Mutations in a minibinder against a bacterial endonuclease

Target, a bacterial endonuclease (possibly one domain of it): METEDCKGYIYILTTKDNNVLYIGSTVDLKRRLRQHKNGHTIFTHKYHLSKLVWYQEFASISNARIREKQMKKWNRQWKINIINKLNPHWTDLDL

Starting binder, 77 residues: QNYYEKEINVERLESDNPDIAVHRVDVELKGEDGLLSLPFIMEYVRKADEFIVITNKEYIEEFLDEAKEAVLEDIKQ

This is the structural model for those sequences.
């Protein structure tokens, strides 16, 4: 009975000036975003990463984690390109 | 701080002044919470042998020596 097969998300946070990027994955995106906003995660607190600019839902968290691993190999411009495609104004998606 | 893997990548950018090399230095940190991509724009003034950090100055101190080394290595190539 592995809970690893539940739905999952991969997401990108950025700073107010769209400069620093953070990629994470989770089974519960809304709960995870609250953790970030409450300062419970070291990277997002230290670098003021509060704006959600991109996310993707997967049928399983295992697939989301595979995608996250692939995205770690992408250079910065490729990450910027996927954001630009779906959220060209980099507005906070604010879930 | 709380990361177990660090990678530094550099990309040479266009410069209108041949005495100045411009780079984007990407510090990528892998931690338990996720992947952070922290960019710095740096200028190297050849005649002065001087580095100038343009962006994210408040975060550069921890990475400065490695960023300088990466820029200089890229210039040699």
């Amino acid at each position: 009975m592995e809970t690893e097969d539940c739905k999952g998300y991969i997401y990108i946070l950025t700073t107010k000036d769209n400069n620093v990027l953070y990629i994470g994955s989770t089974v519960d995106l809304k709960r995870r975003l609250r953790q970030h906003k409450n300062g419970h995660t070291i990277f997002t607190h230290k670098y003021h990463l509060s704006k959600l600019v991109w996310y993707q839902e997967f049928a399983s968290i295992s697939n989301a984690r595979i995608r996250e691993k692939q995205m770690k190999k992408w250079n910065r411009q490729w990450k910027i390109n996927i954001i630009n495609k779906l959220n060209p104004h980099w507005t906070d998606l604010d879930l | 701080q709380n990361y177990y893997e660090k990678e530094i990548n550099v990309e040479r950018l266009e410069s209108d002044n041949p005495d100045i090399a411009v780079h984007r230095v990407d510090v990528e940190l892998k931690g338990e919470d996720g992947l952070l991509s922290l960019p710095f724009i740096m200028e190297y003034v050849r005649k002065a042998d001087e580095f100038i950090v343009i962006t994210n100055k408040e975060y550069i101190e921890e990475f400065l020596d490695e960023a300088k080394e990466a820029v200089l290595e890229d210039i040699k190539q």

The site centered on the target strand running from L21 to S25. In the starting complex, binder strand 3 lay alongside it, with backbone hydrogen bonds from binder L35 to target I23 and from binder S37 to target L21. On one side, target V20, F43 and Y47 offered a hydrophobic patch, with K46 at its edge. On the other were the basic target residues K72, R76 and K79.

All structures and binding effects were predicted from modelled interfaces, and none was measured. Each variant was made from the best design up to that point, called the reference, and compared with it.

1. Applied to the starting design, N2->V/L35->V/P39->Y was predicted to disfavor binding. Binder N2 had rested against target I42, L35 against target I23 and K72, and P39 against target N19, V20 and R76. The variant could not be placed reliably on the target, so its contacts were unknown. Valine would shorten the reach of position 35, and tyrosine would replace a compact ring with a bulky one at position 39, but the three effects could not be separated. The starting design remained the reference.

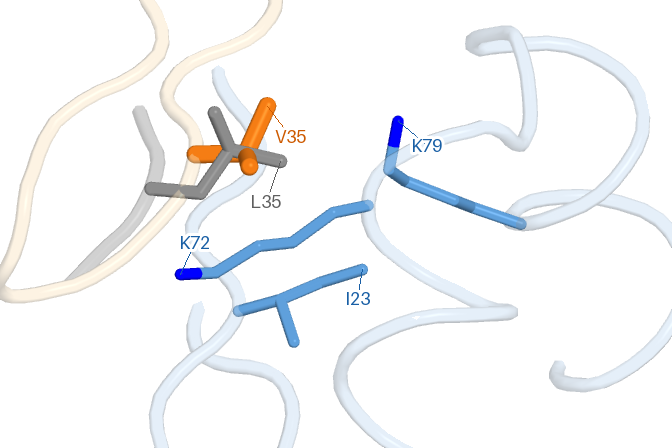
L35->V beside target I23, K72 and K79, with the old side chain in gray, the new one in orange and target residues in blue. Throughout, dashed lines are the polar contacts of just the one model drawn; the text goes by what most predictions agree on, which may be fewer bonds.

2. Y59->N was predicted to yield a much looser binder. Y59, in binder helix 1, had lain against target Y47, and with asparagine there the model found no dependable binding arrangement. A small polar amide cannot cover a neighboring ring as tyrosine does, so the loss of aromatic packing was a likely cause. The mutation was dropped.

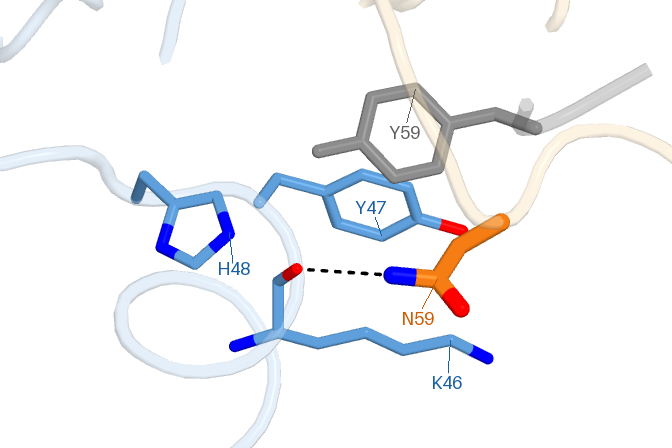
Y59->N with target K46, Y47 and H48.

3. Carrying G34->D, the binder was expected to attach more firmly. G34, in binder strand 3, had only grazed target Y22, I23, F43 and E68. The aspartate lay against target Y22 and hydrogen-bonded to it, and the residue also made hydrogen bonds involving backbone with target E68 and K72. The adjoining binder loop changed partners: K30 and G31 gained hydrogen bonds to target K72, and D33 traded its backbone bonds with target Y22 and R32 for backbone pairing with target S25. Binder N2 left target I42. The short polar side chain appeared to anchor the loop and extend the strand pairing. This variant became the reference.

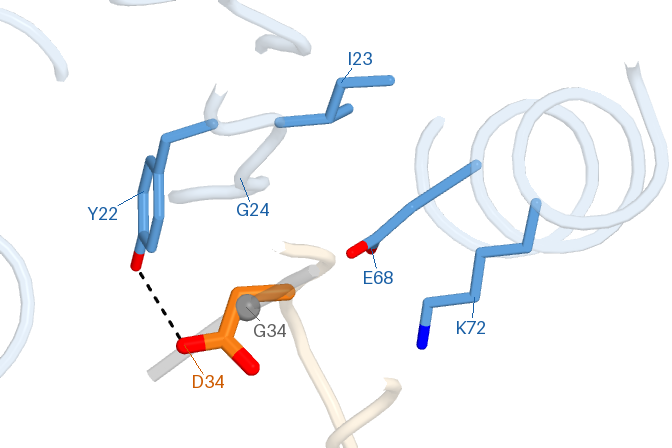
G34->D with target Y22, I23, G24, E68 and K72.

4. D33->E was predicted to be roughly binding-neutral. In the new reference, binder loop residue D33 paired with the backbone of target S25 and formed a salt bridge with target R65, while sitting close to the like charge of target E68. Glutamate kept the pairing and the salt bridge and was no longer close to E68. That relief brought no clear benefit, and D33 was retained.

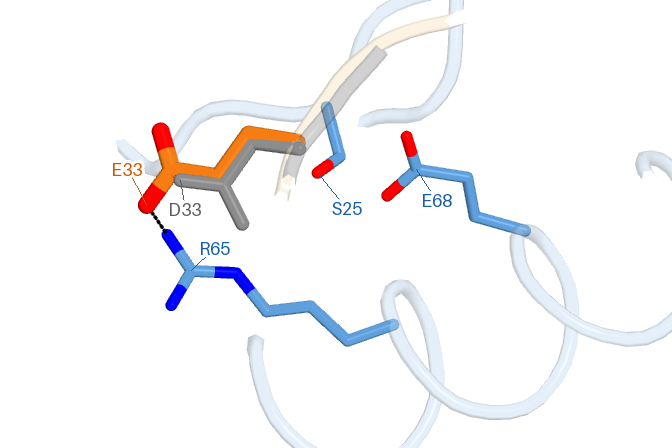
D33->E with target S25, R65 and E68.

5. K30->R yielded a looser binder in the prediction. Both lysine and arginine at this position in binder strand 2 hydrogen-bonded to the backbone of target K72. The differences lay elsewhere: binder L35 lost its contact with target K79, and binder S37 lost a backbone hydrogen bond with target R76. The larger guanidinium group may have shifted the binder slightly against this basic surface. K30 stayed.

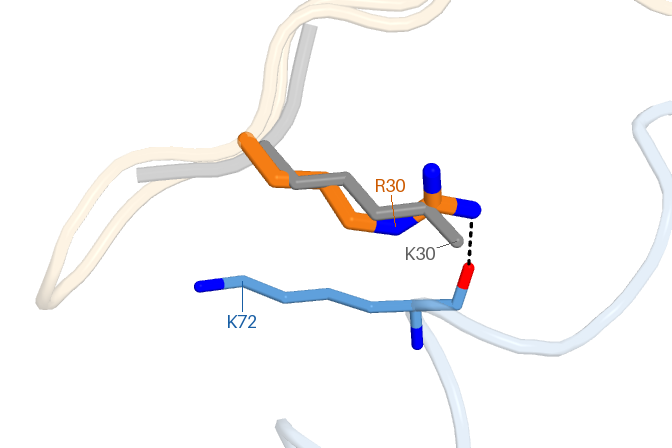
K30->R with target K72.

6. With D26->Q, the binder was predicted to attach less firmly. D26, in binder strand 2, sat against target R76, as did the glutamine, but the backbone hydrogen bond between binder S37 and R76 disappeared. Although no salt bridge had been modelled for D26, its negative charge may have helped hold the arginine in place. The reference was unchanged.

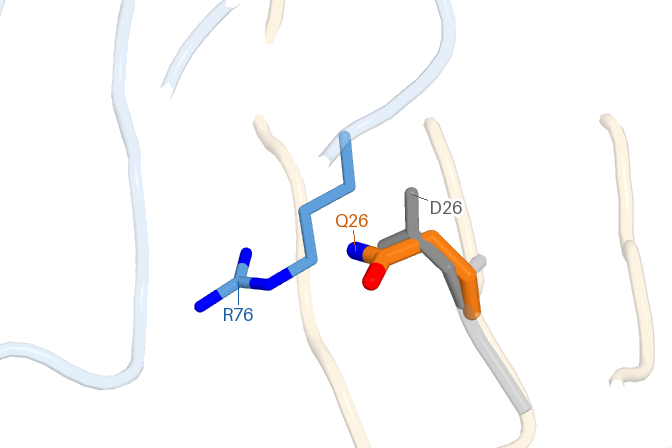
D26->Q with target R76.

7. Applied to the reference, E50->K was predicted to favor binding. Position 50, in binder strand 4, made no lasting contact with the target as either glutamate or lysine, so the contacts did not explain the gain. The charge reversal might have acted on the fold of this rather acidic binder. The mutation was carried forward alongside G34->D.

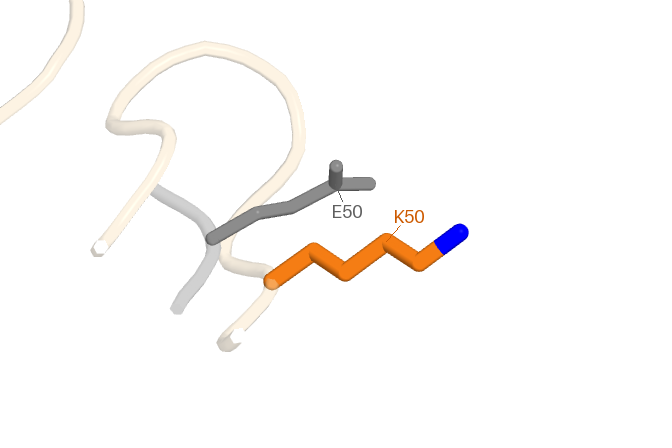
E50->K, with no target residue near enough to be drawn.

8. D49->G was predicted to give a looser binder. This neighboring position in strand 4 also lay away from the target before and after the change. Elsewhere, binder Y59 gained a hydrogen bond to target D17 and a contact with target V20, and binder I60 reached target Y47, while binder N56 lost its hydrogen bond to target N19. Glycine may have made the strand too flexible, but the contacts alone did not settle the cause. D49 was kept.

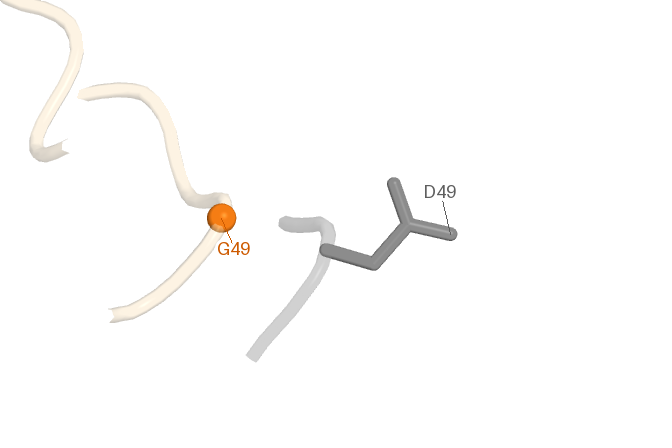
D49->G, with no target residue within the close-up.

9. Carrying L29->M, the binder was expected to attach about as firmly as the reference. L29, in binder strand 2, rested on target F43, and methionine did the same, although binder L36 lost touch with target Y22. Either flexible or branched hydrophobic side chains of this size seemed able to cover the ring. The reference kept its leucine.

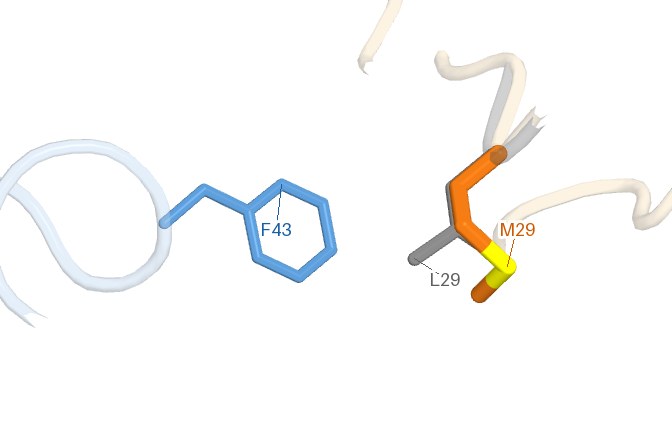
L29->M with target F43.

10. Y4->W/D33->Q/D34->Q was predicted to disfavor binding strongly. In the reference, binder Y4 lay against target F43, D33 paired with target S25 and bridged to R65, and D34 held its hydrogen bond to target Y22. No trustworthy complex emerged for the variant. It enlarged an aromatic side chain and removed two adjacent carboxylates at once. Loss of the D34 interactions was plausible as a cause in view of variant 3, but was not isolated here. None of the three mutations was kept.

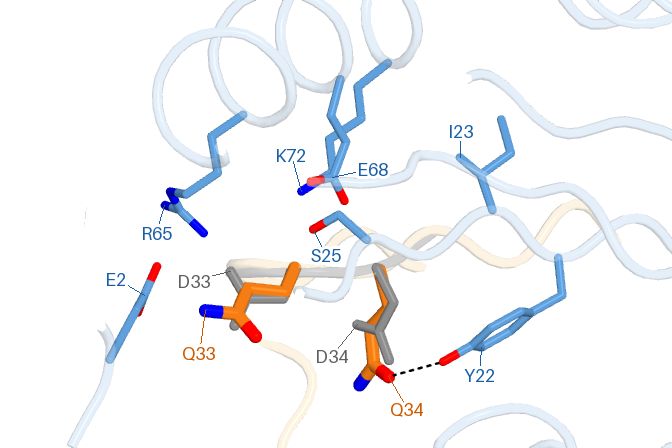
D33->Q/D34->Q with nearby target residues, including Y22, S25, R65, E68 and K72.

11. L38->F yielded a far looser binder in the prediction. L38, in binder strand 3, sat against target V20 and Y47. Phenylalanine touched the same residues, and binder Y59 additionally reached V20, so no missing contact accounted for the drop. The larger, rigid ring may have fitted poorly in a space suited to leucine. L38 was retained.

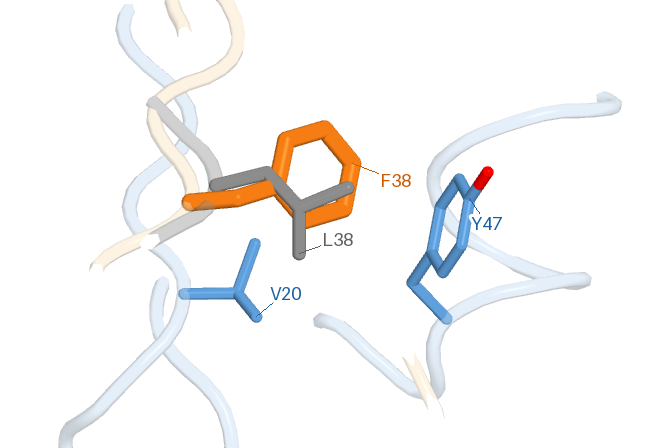
L38->F with target V20 and Y47.

12. With D33->K, the binder was predicted to attach with about equal firmness. Lysine preserved the backbone pairing with target S25, but in place of the salt bridge it lay against target R65, positive charge beside positive charge. Since aspartate, glutamate and lysine all fared alike, this binder loop position seemed to contribute through its backbone, with little dependence on charge. The reference was unchanged.

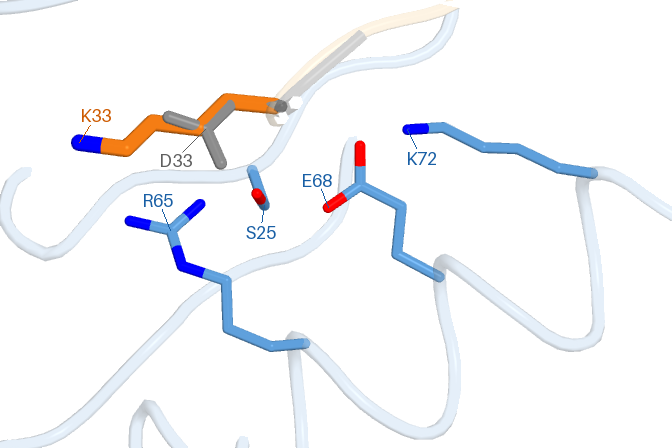
D33->K with target S25, R65, E68 and K72.

13. Applied to the reference, E62->F was predicted to disfavor binding by a large margin. E62, in a binder loop, had formed a salt bridge with target K46, whereas phenylalanine found no stable partner on the target. Binder Y4 also left target F43, and binder S37 lost its backbone hydrogen bond with target R76 while gaining a contact with target L21. The result suggested that the edge of the hydrophobic patch was better served by a charge pair than by another ring. E62 stayed.

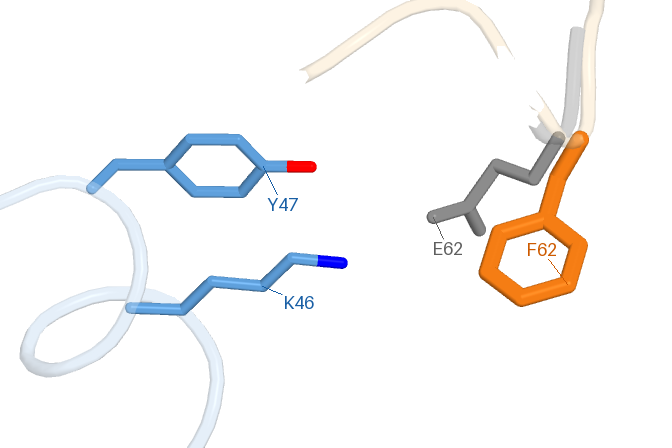
E62->F with target K46 and Y47.

14. L13->I/E66->D/D74->E was predicted to yield a tighter binder. Position 13 lay in a binder loop and positions 66 and 74 in binder helix 2, and none engaged the target persistently before or after. All three mutations preserved the character of the side chain. The contacts offered no explanation, and no single mutation could be credited. All three entered the reference.

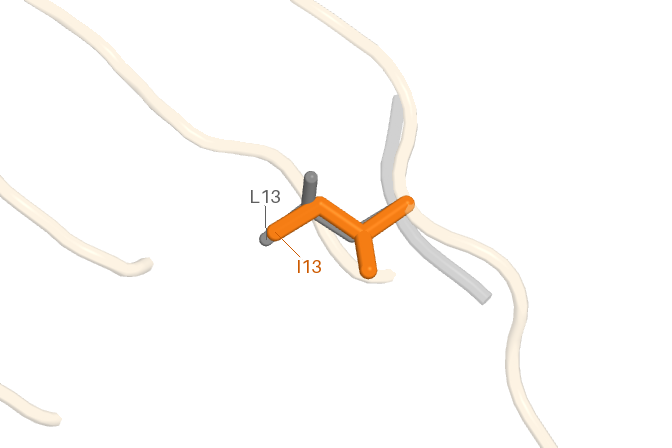
L13->I, with no target residue close enough to show.

15. Carrying D34->H, the binder was expected to attach much less firmly. Histidine still lay against target Y22, kept backbone hydrogen bonding with target E68, and reached target F43 and K72, but the hydrogen bond to Y22 was gone. Binder Y4 and L29 came away from F43, and binder K30 lost its bond to the backbone of K72. Binder Y3 moved onto F43, and new salt bridges joined binder D33 to target R32 and binder K57 to target D17, without making up the difference. The ring apparently occupied the space without anchoring the region as aspartate had. D34 was kept.

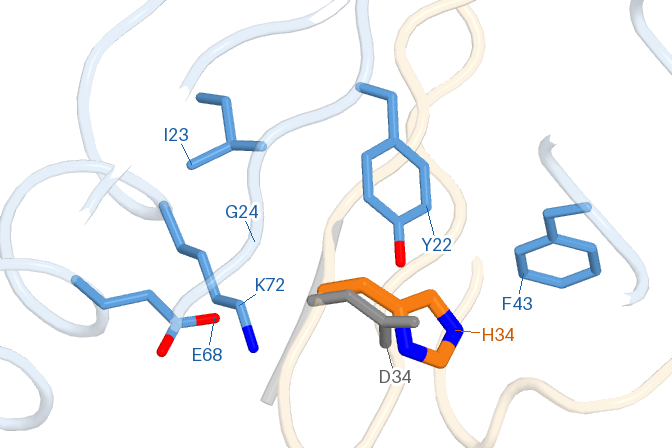
D34->H with target Y22, I23, G24, F43, E68 and K72.

16. The reversion D34->G was predicted to disfavor binding strongly. Glycine gave up the hydrogen bond to target Y22 and only brushed the surrounding residues. Binder K30 and G31 lost their bonds with target K72, and binder Y4 left target F43. Contacts of the starting design returned, with binder N2 on target I42 and binder D33 engaging target Y22 and R32. This mirrored variant 3 and supported the inference that D34 organized the neighboring loop. The aspartate remained.

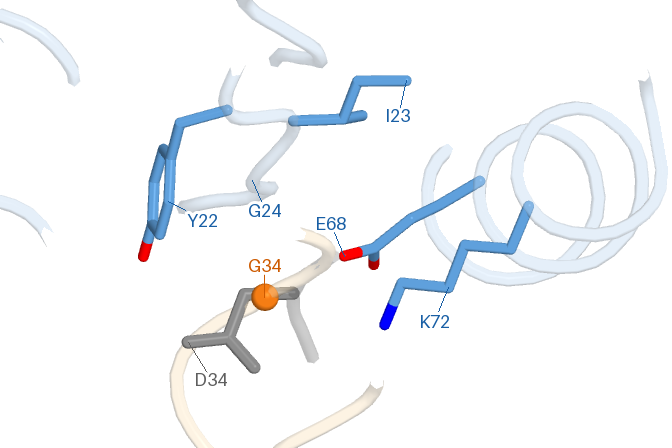
D34->G with target Y22, I23, G24, E68 and K72.

17. F40->A yielded a tighter binder in the prediction. Position 40, in binder strand 3, had no sustained contact with the target as either residue. Binder Y59, however, gained a hydrogen bond to target D17 and a contact with target V20. Removing the ring may have let helix 1 settle closer to the target. The same Y59 contacts had appeared in the less favorable variant 8, so they were at most part of the explanation. This variant became the reference.

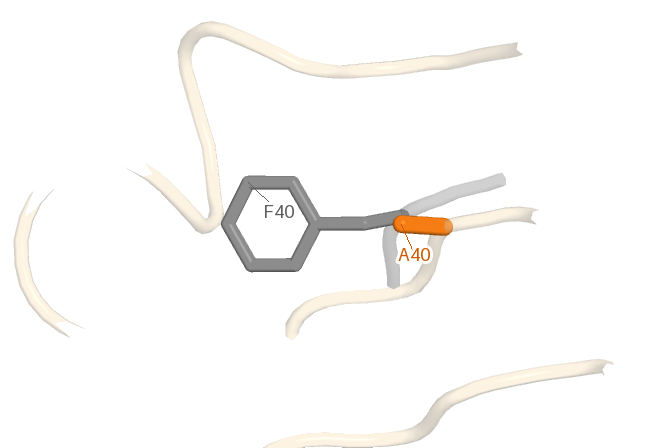
F40->A, with no target residue near enough to be drawn.

18. With L38->D, the binder was predicted to attach far less firmly. Leucine had covered target V20 and Y47, and the aspartate variant could not be positioned with any confidence. A carboxylate against that hydrophobic surface would probably lose water without gaining a compensating partner. Together with variant 11, this suggested that position 38 needed both nonpolar character and the right size. The mutation was not kept.

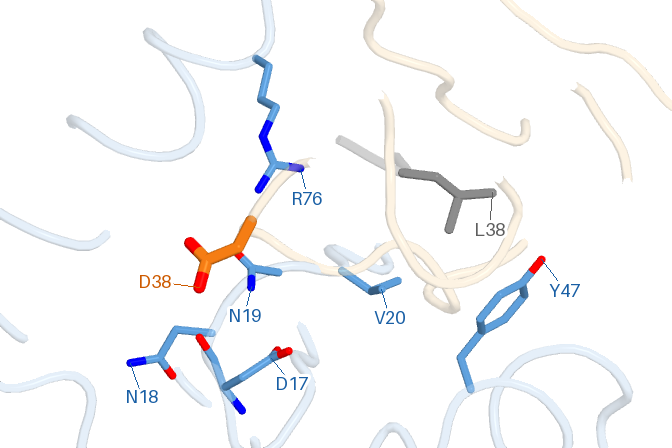
L38->D, with the variant laid onto the earlier design's pose, near target D17, N19, V20, Y47 and R76.

The best design overall was variant 17, which differed from the start by L13->I/G34->D/F40->A/E50->K/E66->D/D74->E. It was predicted to bind far better than the starting design, and its interface was modelled with confidence.

Final binder: QNYYEKEINVERIESDNPDIAVHRVDVELKGEDDLLSLPAIMEYVRKADKFIVITNKEYIEEFLDDAKEAVLEEIKQ

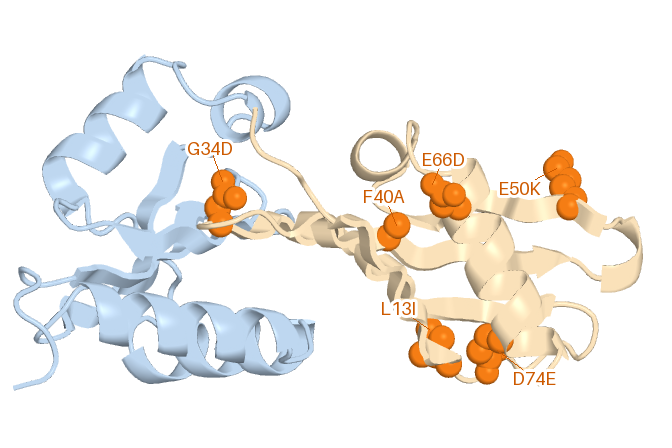
The whole final complex, with the target in pale blue, the binder in pale orange and side chains that differ from the start as orange spheres.

For this target, the predictions favored a binder that paired its backbone with the target strand, through binder S37, L35 and D33 opposite target L21, I23 and S25. Within that stretch, position 34 did best with aspartate, which hydrogen-bonded to target Y22, while glycine and histidine were much poorer. Position 33 accepted either charge. The hydrophobic patch of target V20, F43 and Y47 was covered by binder Y4, L29, L36, L38 and Y59. There the predictions favored leucine at 38 over a ring or a charge, favored tyrosine at 59 over a small polar residue, and allowed leucine or methionine at 29.

Around the patch and strand, the favored design met basic target residues with acidic ones: binder E62 with K46, D26 with R76, and E28, which was never varied, with K79. Replacing E62 with phenylalanine, D26 with glutamine or K30 with arginine was disfavored. Away from the interface, the predictions favored alanine at 40, lysine at 50 and the combined changes at 13, 66 and 74, and disfavored glycine at 49, for reasons the contacts left largely open.